# Shaping a minibinder for an alkyl sulfatase C-terminal domain

A phenylalanine on a loop is the landmark of this binding site. It borders a helical surface of mixed hydrophobic and charged side chains, which is also flanked by a strand. The target is an alkyl sulfatase C-terminal domain-containing protein from Methanomicrobia, and the binder is a helical miniprotein of 63 residues. None of these binders has been made or tested, so every structure and outcome is computed.

Target sequence: MKITPGGFGAIDDHFVPFMPISDLLRIMAVRLNATKSLDKDMIVALSLTDMKNRAEPSDYSLHIRTGILEALPKEAETAEFTVATDSLVWKNLGLGKLDPHEAVEKGEVTITGGEPEAFYEFLGLFN

Starting binder: SSDFYRKLLEIADELLRRAEEEEDSSDNYLYIYVAYFILDDIDNMSDRELEALARQLEYIFRD

Predicted starting complex, target first:
């Protein structure tokens, strides 16, 4: 039994590959900073490029509005940009275990329809 | 407001109850994670932050 008071990065690294994307997105929703996001209304498209777990959808619409993240397993109709990445990379980004600048520089994340700076700003909305 | 503060405490309590009921469930870690996230920060959150978090949790844990 492992209890991690005050720790948001306490998810064991060895567990991350087994974590469903839906659970990761719920954690990200909880970590969304209300003060930073109350004035936001934006949609980001997420495209998961790996074929490891075909039971989960590969495309998500990440809609931030008024301090709420609505993550839906569907292609976004309109989006400020698209993030294309492997599911493990995305989970490590959402858990704060991977520096987004390093991920983009190493080619682990591809941003289309916008600039990498918009991606860094988007991730900066999360605690 | 104190209404959202109490609501968040009720949500945290419910999540811990679910974790106990689903002892061997793969979702157990998520319920515990979110409950402790709430309890760790709740006394340092503004009314607007409390409301936003309560709305977010109702959305992601609805039926």
């Amino acid at each position: 039994m492992k209890i991690t008071p005050g720790g948001f990065g306490a998810i064991d690294d060895h567990f991350v590959p087994f974590m469903p994307i839906s659970d990761l997105l719920r954690i990200m929703a909880v970590r969304l900073n209300a003060t930073k996001s109350l004035d936001k209304d934006m949609i980001v498209a997420l495209s998961l490029t790996d074929m490891k777990n075909r039971a989960e959808p590969s495309d998500y619409s990440l809609h931030i509005r008024t301090g709420i993240l609505e993550a839906l397993p569907k292609e976004a109709e309109t989006a400020e940009f698209t993030v294309a990445t492997d599911s493990l990379v995305w989970k490590n980004l959402g858990l704060g275990k991977l520096d987004p600048h390093e991920a983009v520089e190493k080619g682990e994340v591809t941003i289309t329809g916008g600039e990498p700076e918009a991606f860094y700003e988007f991730l900066g909305l999360f605690n | 407001s104190s209404d959202f503060y109490r609501k968040l405490l009720e949500i945290a309590d419910e999540l811990l109850r679910r974790a106990e009921e689903e002892e061997d469930s793969s979702d157990n870690y998520l319920y515990i994670y979110v409950a402790y996230f709430i309890l760790d920060d709740i006394d340092n959150m503004s009314d607007r932050e409390l409301e936003a978090l309560a709305r977010q949790l109702e959305y992601i844990f609805r039926d």

At the outset, the binder's second helix lays Tyr29, Leu30, Tyr33, Val34 and Phe37 across a patch that includes target Phe8, Ile11, Phe15, Ile27 and Val30. Its third helix reaches the target strand at Ile68 and Leu69. Each candidate makes one or more swaps in the incumbent, the best design so far, and the swaps are kept only if the prediction improves.

## Helix 2 and the hydrophobic patch

The first candidate is I32T, which replaces a binder isoleucine that has no steady contact with the target. The I32T variant is predicted to bind about equally well, so the starting design remains the incumbent. Threonine makes no lasting contact either, which probably explains why a smaller, more polar side chain goes unnoticed.

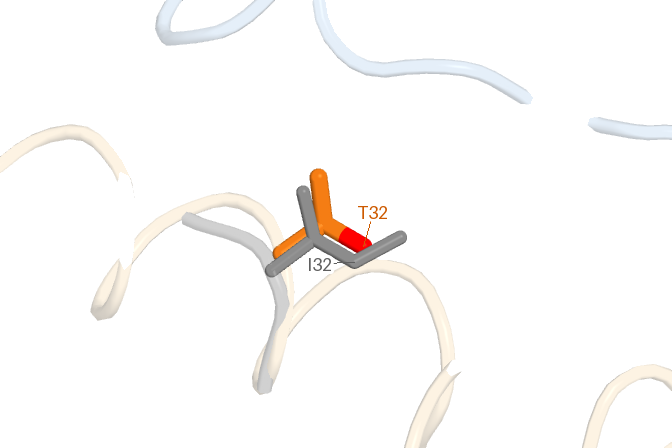
The I32T swap, with the old side chain in gray and the new one in orange; target residues, blue in close-ups, are too distant to be drawn here. Only one of the repeated predictions is pictured each time, with dashes for its possible hydrogen bonds; the text counts only contacts that most of the models share.

Y29W replaces a binder tyrosine that rests against target Ile11, Phe15, Met19 and Asp23 and forms a hydrogen bond with Asp23. Due to Y29W, the modelled interaction is undermined, and the swap is dropped. Tryptophan keeps those neighbors and also reaches target Ile27, but the hydrogen bond is gone. The extra ring surface apparently does not make up for the tyrosine's particular fit and polar tip.

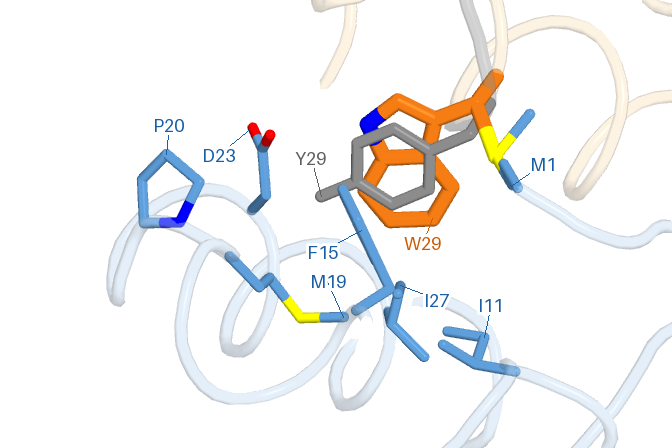
Y29W among target residues including Ile11, Phe15, Met19, Asp23 and Ile27.

## Between the strand and the patch

On helix 3, Q56N shortens a binder glutamine that lies against target Ala29 and Ile68 and hydrogen-bonds to the backbone of target Leu69. According to the prediction, Q56N makes the binder worse at holding the target, so Gln56 stays.

Asparagine still meets target Ile68, but bonds to the backbone of Gly67 instead. Binder Leu57 gains contact with target Val30, while binder Tyr59 no longer rests on target Glu70. The amide is the same but one carbon closer to the helix, which suggests that reach matters.

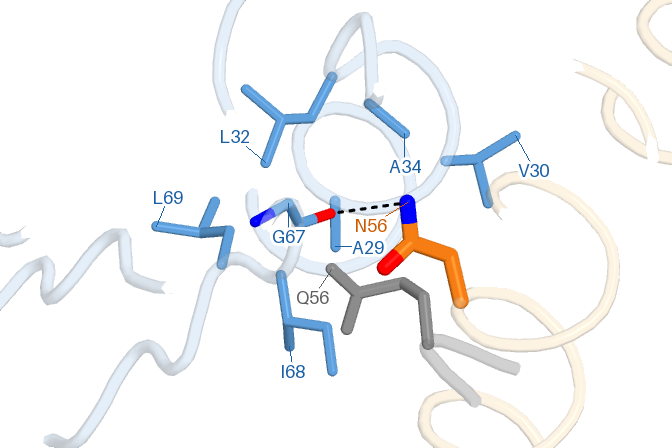
Q56N beside target Ala29, Gly67, Ile68 and Leu69.

Q56S puts a small hydroxyl side chain in place of the same glutamine, the partner of the target's Leu69 backbone. The Q56S variant is expected to bind far worse and is set aside. Serine only grazes target Ala29, Gly67 and Ile68, and binder Tyr36 loses contact with target Ile3. Serine can form hydrogen bonds, but here it seems too short either to make one or to fill the space.

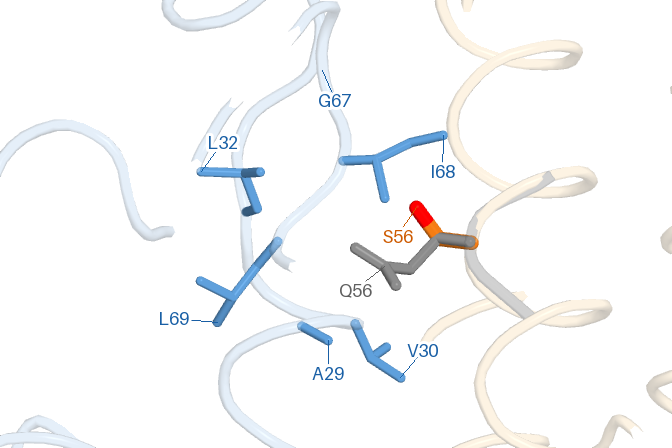
Q56S with target Ala29, Gly67, Ile68 and Leu69.

Back on helix 2, Y29L exchanges the tyrosine that touches target Ile11, Phe15, Met19 and Asp23 for a smaller aliphatic residue. Due to Y29L, the predicted interaction is weakened, and the incumbent stands.

Leucine finds no steady partner. Elsewhere, binder Leu30 and Tyr33 pick up target Asp23 and Gly9 respectively, and binder Tyr36 lets go of target Ile3. With both a larger and a smaller hydrophobic residue falling short, tyrosine's combination of length, ring and hydroxyl looks like the better match.

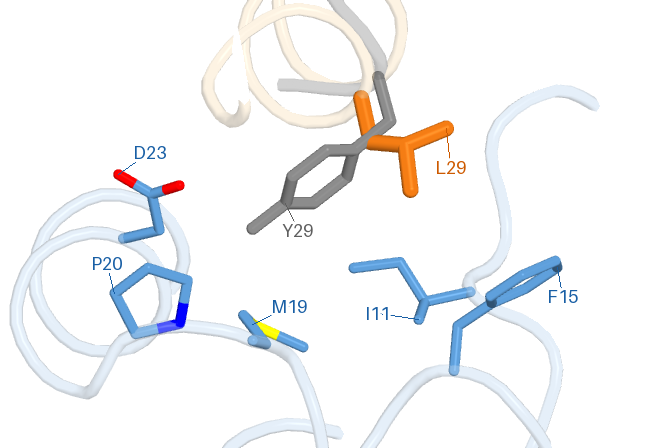
Y29L facing target Ile11, Phe15, Met19, Pro20 and Asp23.

## Helix 3 and its neighbors

L53M changes a binder leucine that just brushes target Val30. According to the prediction, L53M leaves the binder no better or worse at holding the target, and it is not kept. Methionine brushes Val30 just as lightly, so its flexibility appears to offer nothing new.

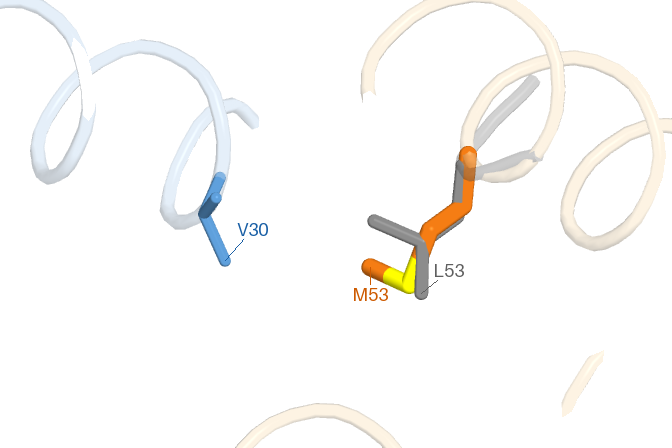
L53M next to target Val30.

Y59L replaces a binder tyrosine that both leans on target Glu70 and hydrogen-bonds to it. The Y59L variant is predicted to bind better and becomes the incumbent. Leucine still leans on Glu70, without the hydrogen bond, and binder Tyr36 loses contact with target Ile3.

These contacts do not explain the gain. One possibility is that leucine's preference for helices helps, while a hydrogen bond at the rim of an interface, where water competes, is worth little.

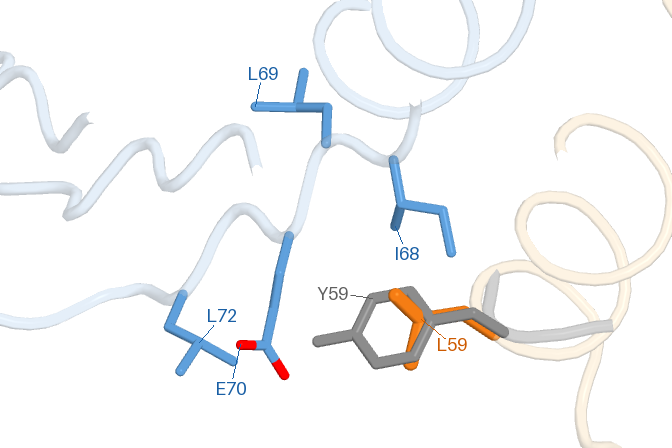
Y59L near target Ile68, Leu69, Glu70 and Leu72.

Q56L places leucine where the binder's glutamine meets target Ala29, Ile68 and the Leu69 backbone. Due to Q56L, the computed interaction is severely undermined, and the swap is discarded. The binder can no longer be placed on the target with confidence, so there are no new contacts to interpret. Leucine has similar bulk but no side-chain hydrogen bonding, which suggests that the position needs the amide as well as the length.

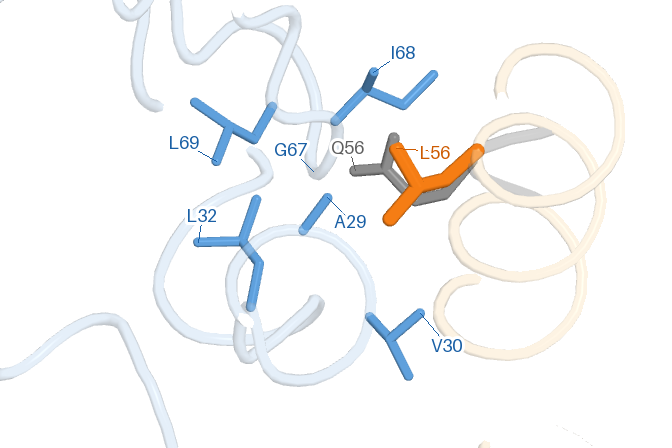
Q56L laid onto the earlier design's pose, with target Ala29, Gly67, Ile68 and Leu69.

The next candidate combines Y33F, R55I, L57R and L59Q. In the incumbent, Tyr33 sits against target Ile11 and Ile27, and Leu59 against target Glu70, while Arg55 and Leu57 skim target Ile68 and Val30 respectively. According to the prediction, these swaps make the binder far worse at holding the target, and none is carried forward.

No reliable binding arrangement emerges. Losing the tyrosine hydroxyl or putting a charge near the hydrophobic Val30 could each be costly, but the effects of the four swaps cannot be separated.

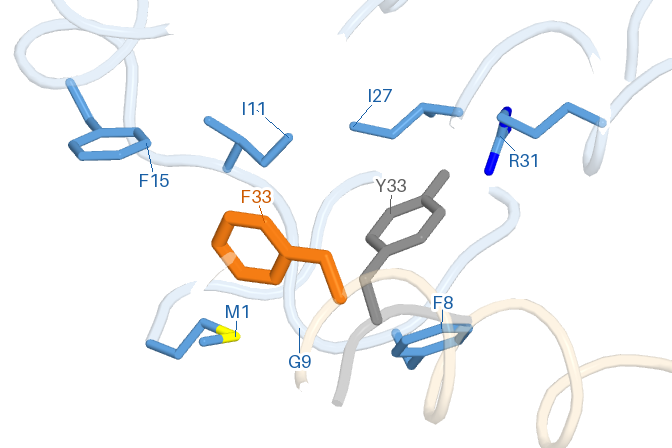
Y33F amid target residues including Phe8, Ile11, Ile27 and Arg31.

L53K brings a positive charge to the binder position where leucine lightly touches target Val30. The L53K variant is expected to bind about as well as the incumbent, which stays. Lysine hydrogen-bonds to the backbone of target Val30 and Leu32, and binder Glu49 settles against target Thr35. The new bonds may only repay the cost of taking a flexible, charged side chain out of water.

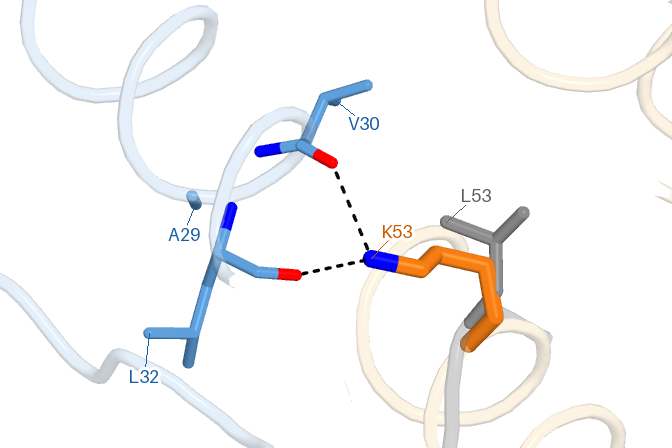
L53K with target Ala29, Val30 and Leu32.

A52I enlarges a binder alanine that scarcely reaches target Ala34, Gly67 and Ile68. Due to A52I, the modelled interaction is reinforced, and the incumbent now carries both Y59L and A52I.

Isoleucine fits against target Ala34 and Gly67, while binder Glu49 gives up its own contact with Ala34. Farther along, binder Ile60 gains a backbone hydrogen bond to target Arg26. Alanine and glycine leave room on a protein surface, and the branched side chain probably helps by filling it.

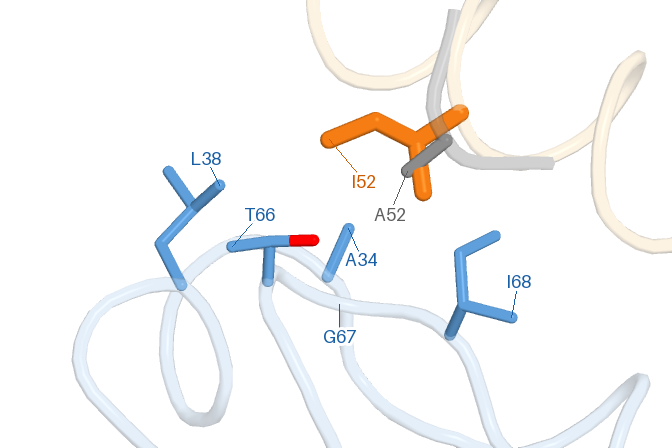
A52I beside target Ala34, Leu38, Thr66, Gly67 and Ile68.

## Around target Asp23, the strand and the Phe8 loop

L30A, F37Y, D40L and R55H arrive together. Beforehand, binder Leu30 contacts target Asp23 and Ile27, and binder Phe37 contacts target Val30 and Arg31. The binder's Asp40 has no steady partner, and its Arg55 grazes target Ile68. According to the prediction, this set makes the binder worse at holding the target, so it is dropped.

New contacts do appear. Ala30 meets target Asp23 and Arg26, with a backbone hydrogen bond to Asp23. Tyr37 adds a bond to the target's Val30 backbone, Leu40 reaches target Phe8, and binder Asp27 forms a salt bridge with target Arg26. His55 stays marginal.

However, position 30 loses target Ile27, binder Tyr29 loses target Ile11 and its bond to Asp23, and binder Glu49 loses its bond to target Thr35. Thinner coverage of the hydrophobic patch may outweigh the gains, though no single swap can be blamed.

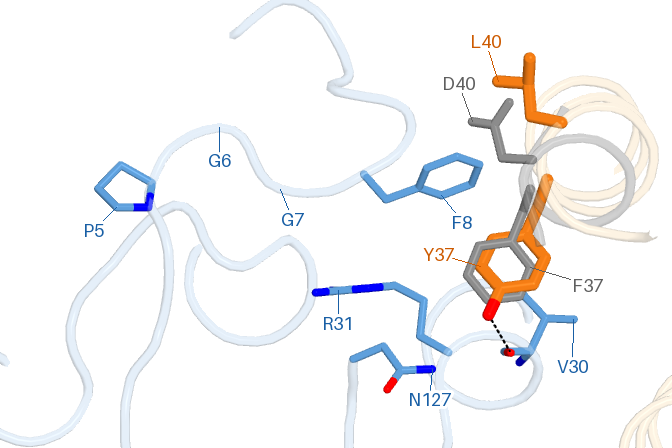
F37Y and D40L with target residues including Phe8, Val30 and Arg31.

D27R reverses the charge of a binder aspartate that sits close to the likewise negative target Asp23. The D27R variant is predicted to bind about equally well and is not adopted. Arginine makes only glancing contact with Asp23.

Nearby, binder Ser26 bonds to target Asp23 and binder Ser25 meets target Phe15, while Tyr29 loses both partners. Binder Asp24 now lies close to Asp23, so the repulsion may simply have moved.

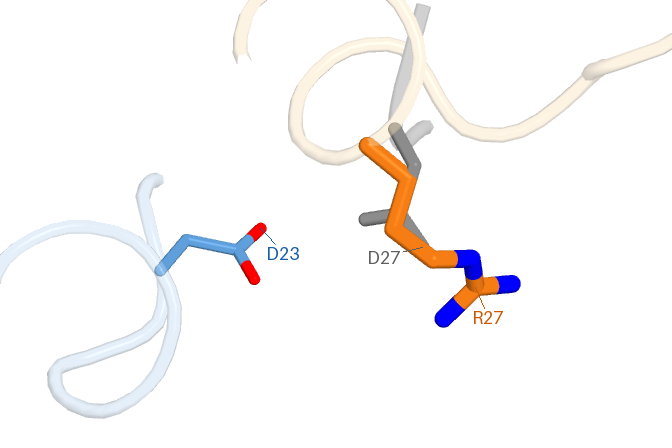
D27R alongside target Asp23.

Q56N comes up again, now in a binder carrying Ile52 and Leu59, where the glutamine still touches target Ala29 and Ile68 and bonds to the Leu69 backbone. Due to Q56N, the predicted interaction is greatly weakened, and Gln56 is retained.

Asparagine again bonds to the target's Gly67 backbone, this time without resting on Ile68. Binder Leu57 and Ile60 gain contacts around target Val30, but Leu59 leaves target Glu70 and Ile60 loses its backbone bond to target Arg26. The shorter amide seems to change how helix 3 is seated.

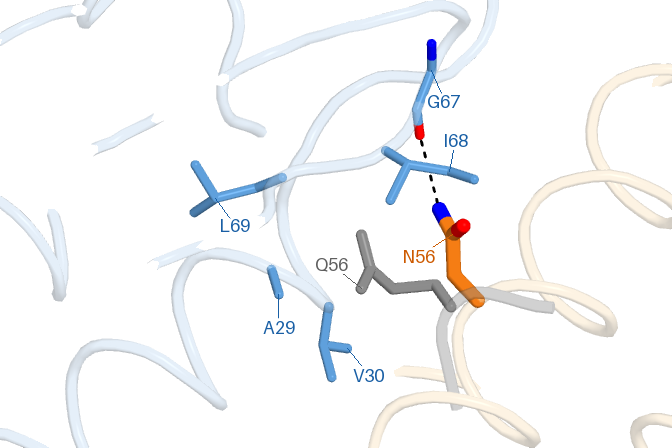
Q56N with target Ala29, Val30, Gly67, Ile68 and Leu69.

Y36N removes a binder ring that currently lies against target Phe8. According to the prediction, Y36N makes the binder neither better nor worse at holding the target, and the incumbent keeps its tyrosine. Asparagine has no steady contact, which implies that this particular pairing of aromatic rings contributes little.

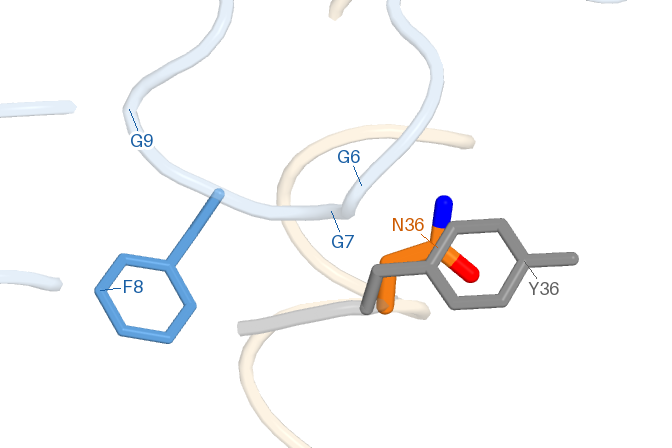
Y36N by target Gly6, Gly7, Phe8 and Gly9.

Another candidate combines D3P, D27L, L39R and I60L. Binder Asp3 and Leu39 have no steady target contacts, Asp27 sits near the like charge of target Asp23, and Ile60 meets target Arg26 through packing and a backbone hydrogen bond. The combined variant is predicted to bind better and takes over as the incumbent.

Leu60 keeps the Arg26 interactions and adds target Ala29. Leu27 only skims target Asp23 and Arg26, and Pro3 and Arg39 make no steady contact. Binder Ser26 replaces Tyr29 as the partner of target Asp23, binder Asp24 approaches that same acid, and binder Phe37 loses target Arg31. A closer fit at position 60 or the loss of charge at 27 could be responsible, but none of these swaps is tested alone.

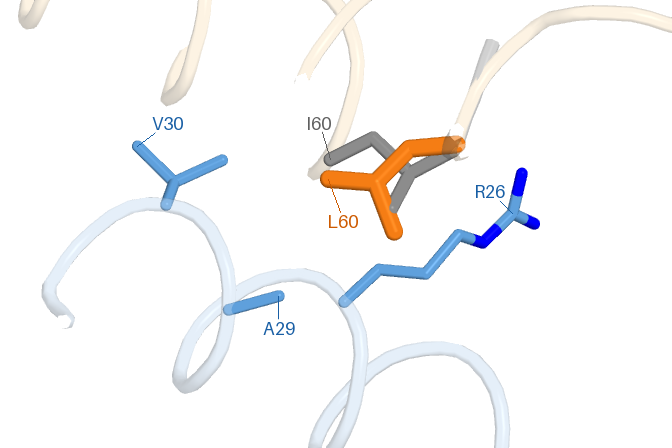
I60L beside target Arg26, Ala29 and Val30.

## The whole interface

This last incumbent is the best design overall. It carries D3P, D27L, L39R, A52I, Y59L and I60L, and is predicted to bind far better than the starting design.

Final binder: SSPFYRKLLEIADELLRRAEEEEDSSLNYLYIYVAYFIRDDIDNMSDRELEILARQLELLFRD

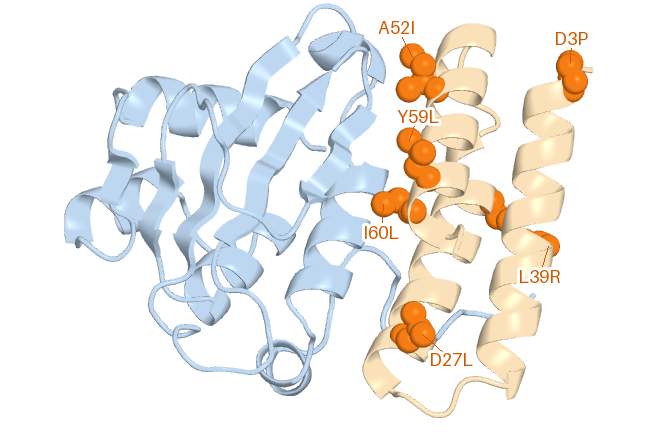
The final complex, with the target in pale blue, the binder in pale orange and the side chains that differ from the start as orange spheres.

## What this target wants from a binder

The predictions most clearly favor glutamine at binder position 56, where its amide reaches the backbone of target Leu69 while the side chain rests on Ala29 and Ile68. Asparagine, serine and leucine all fare worse. Around it, they favor aliphatic side chains: isoleucine at 52 against target Ala34 and Gly67, and leucine over tyrosine at 59. Leucine at 60, against target Arg26 and Ala29, is supported only as part of a group.

On helix 2, the predictions prefer tyrosine at 29, beside target Ile11 and Phe15, to either tryptophan or leucine. Binder Leu30, Tyr33, Val34 and Phe37 cover target Phe8, Ile27 and Val30, and are reasonable to keep hydrophobic or aromatic, although no swap tests them individually. The swaps at binder positions 32, 36 and 53 make little difference, as does reversing the charge at 27.

The changes to avoid, by these predictions, are shortening position 56 or removing its amide, replacing Tyr29, and probably trading coverage of the hydrophobic patch for extra polar contacts.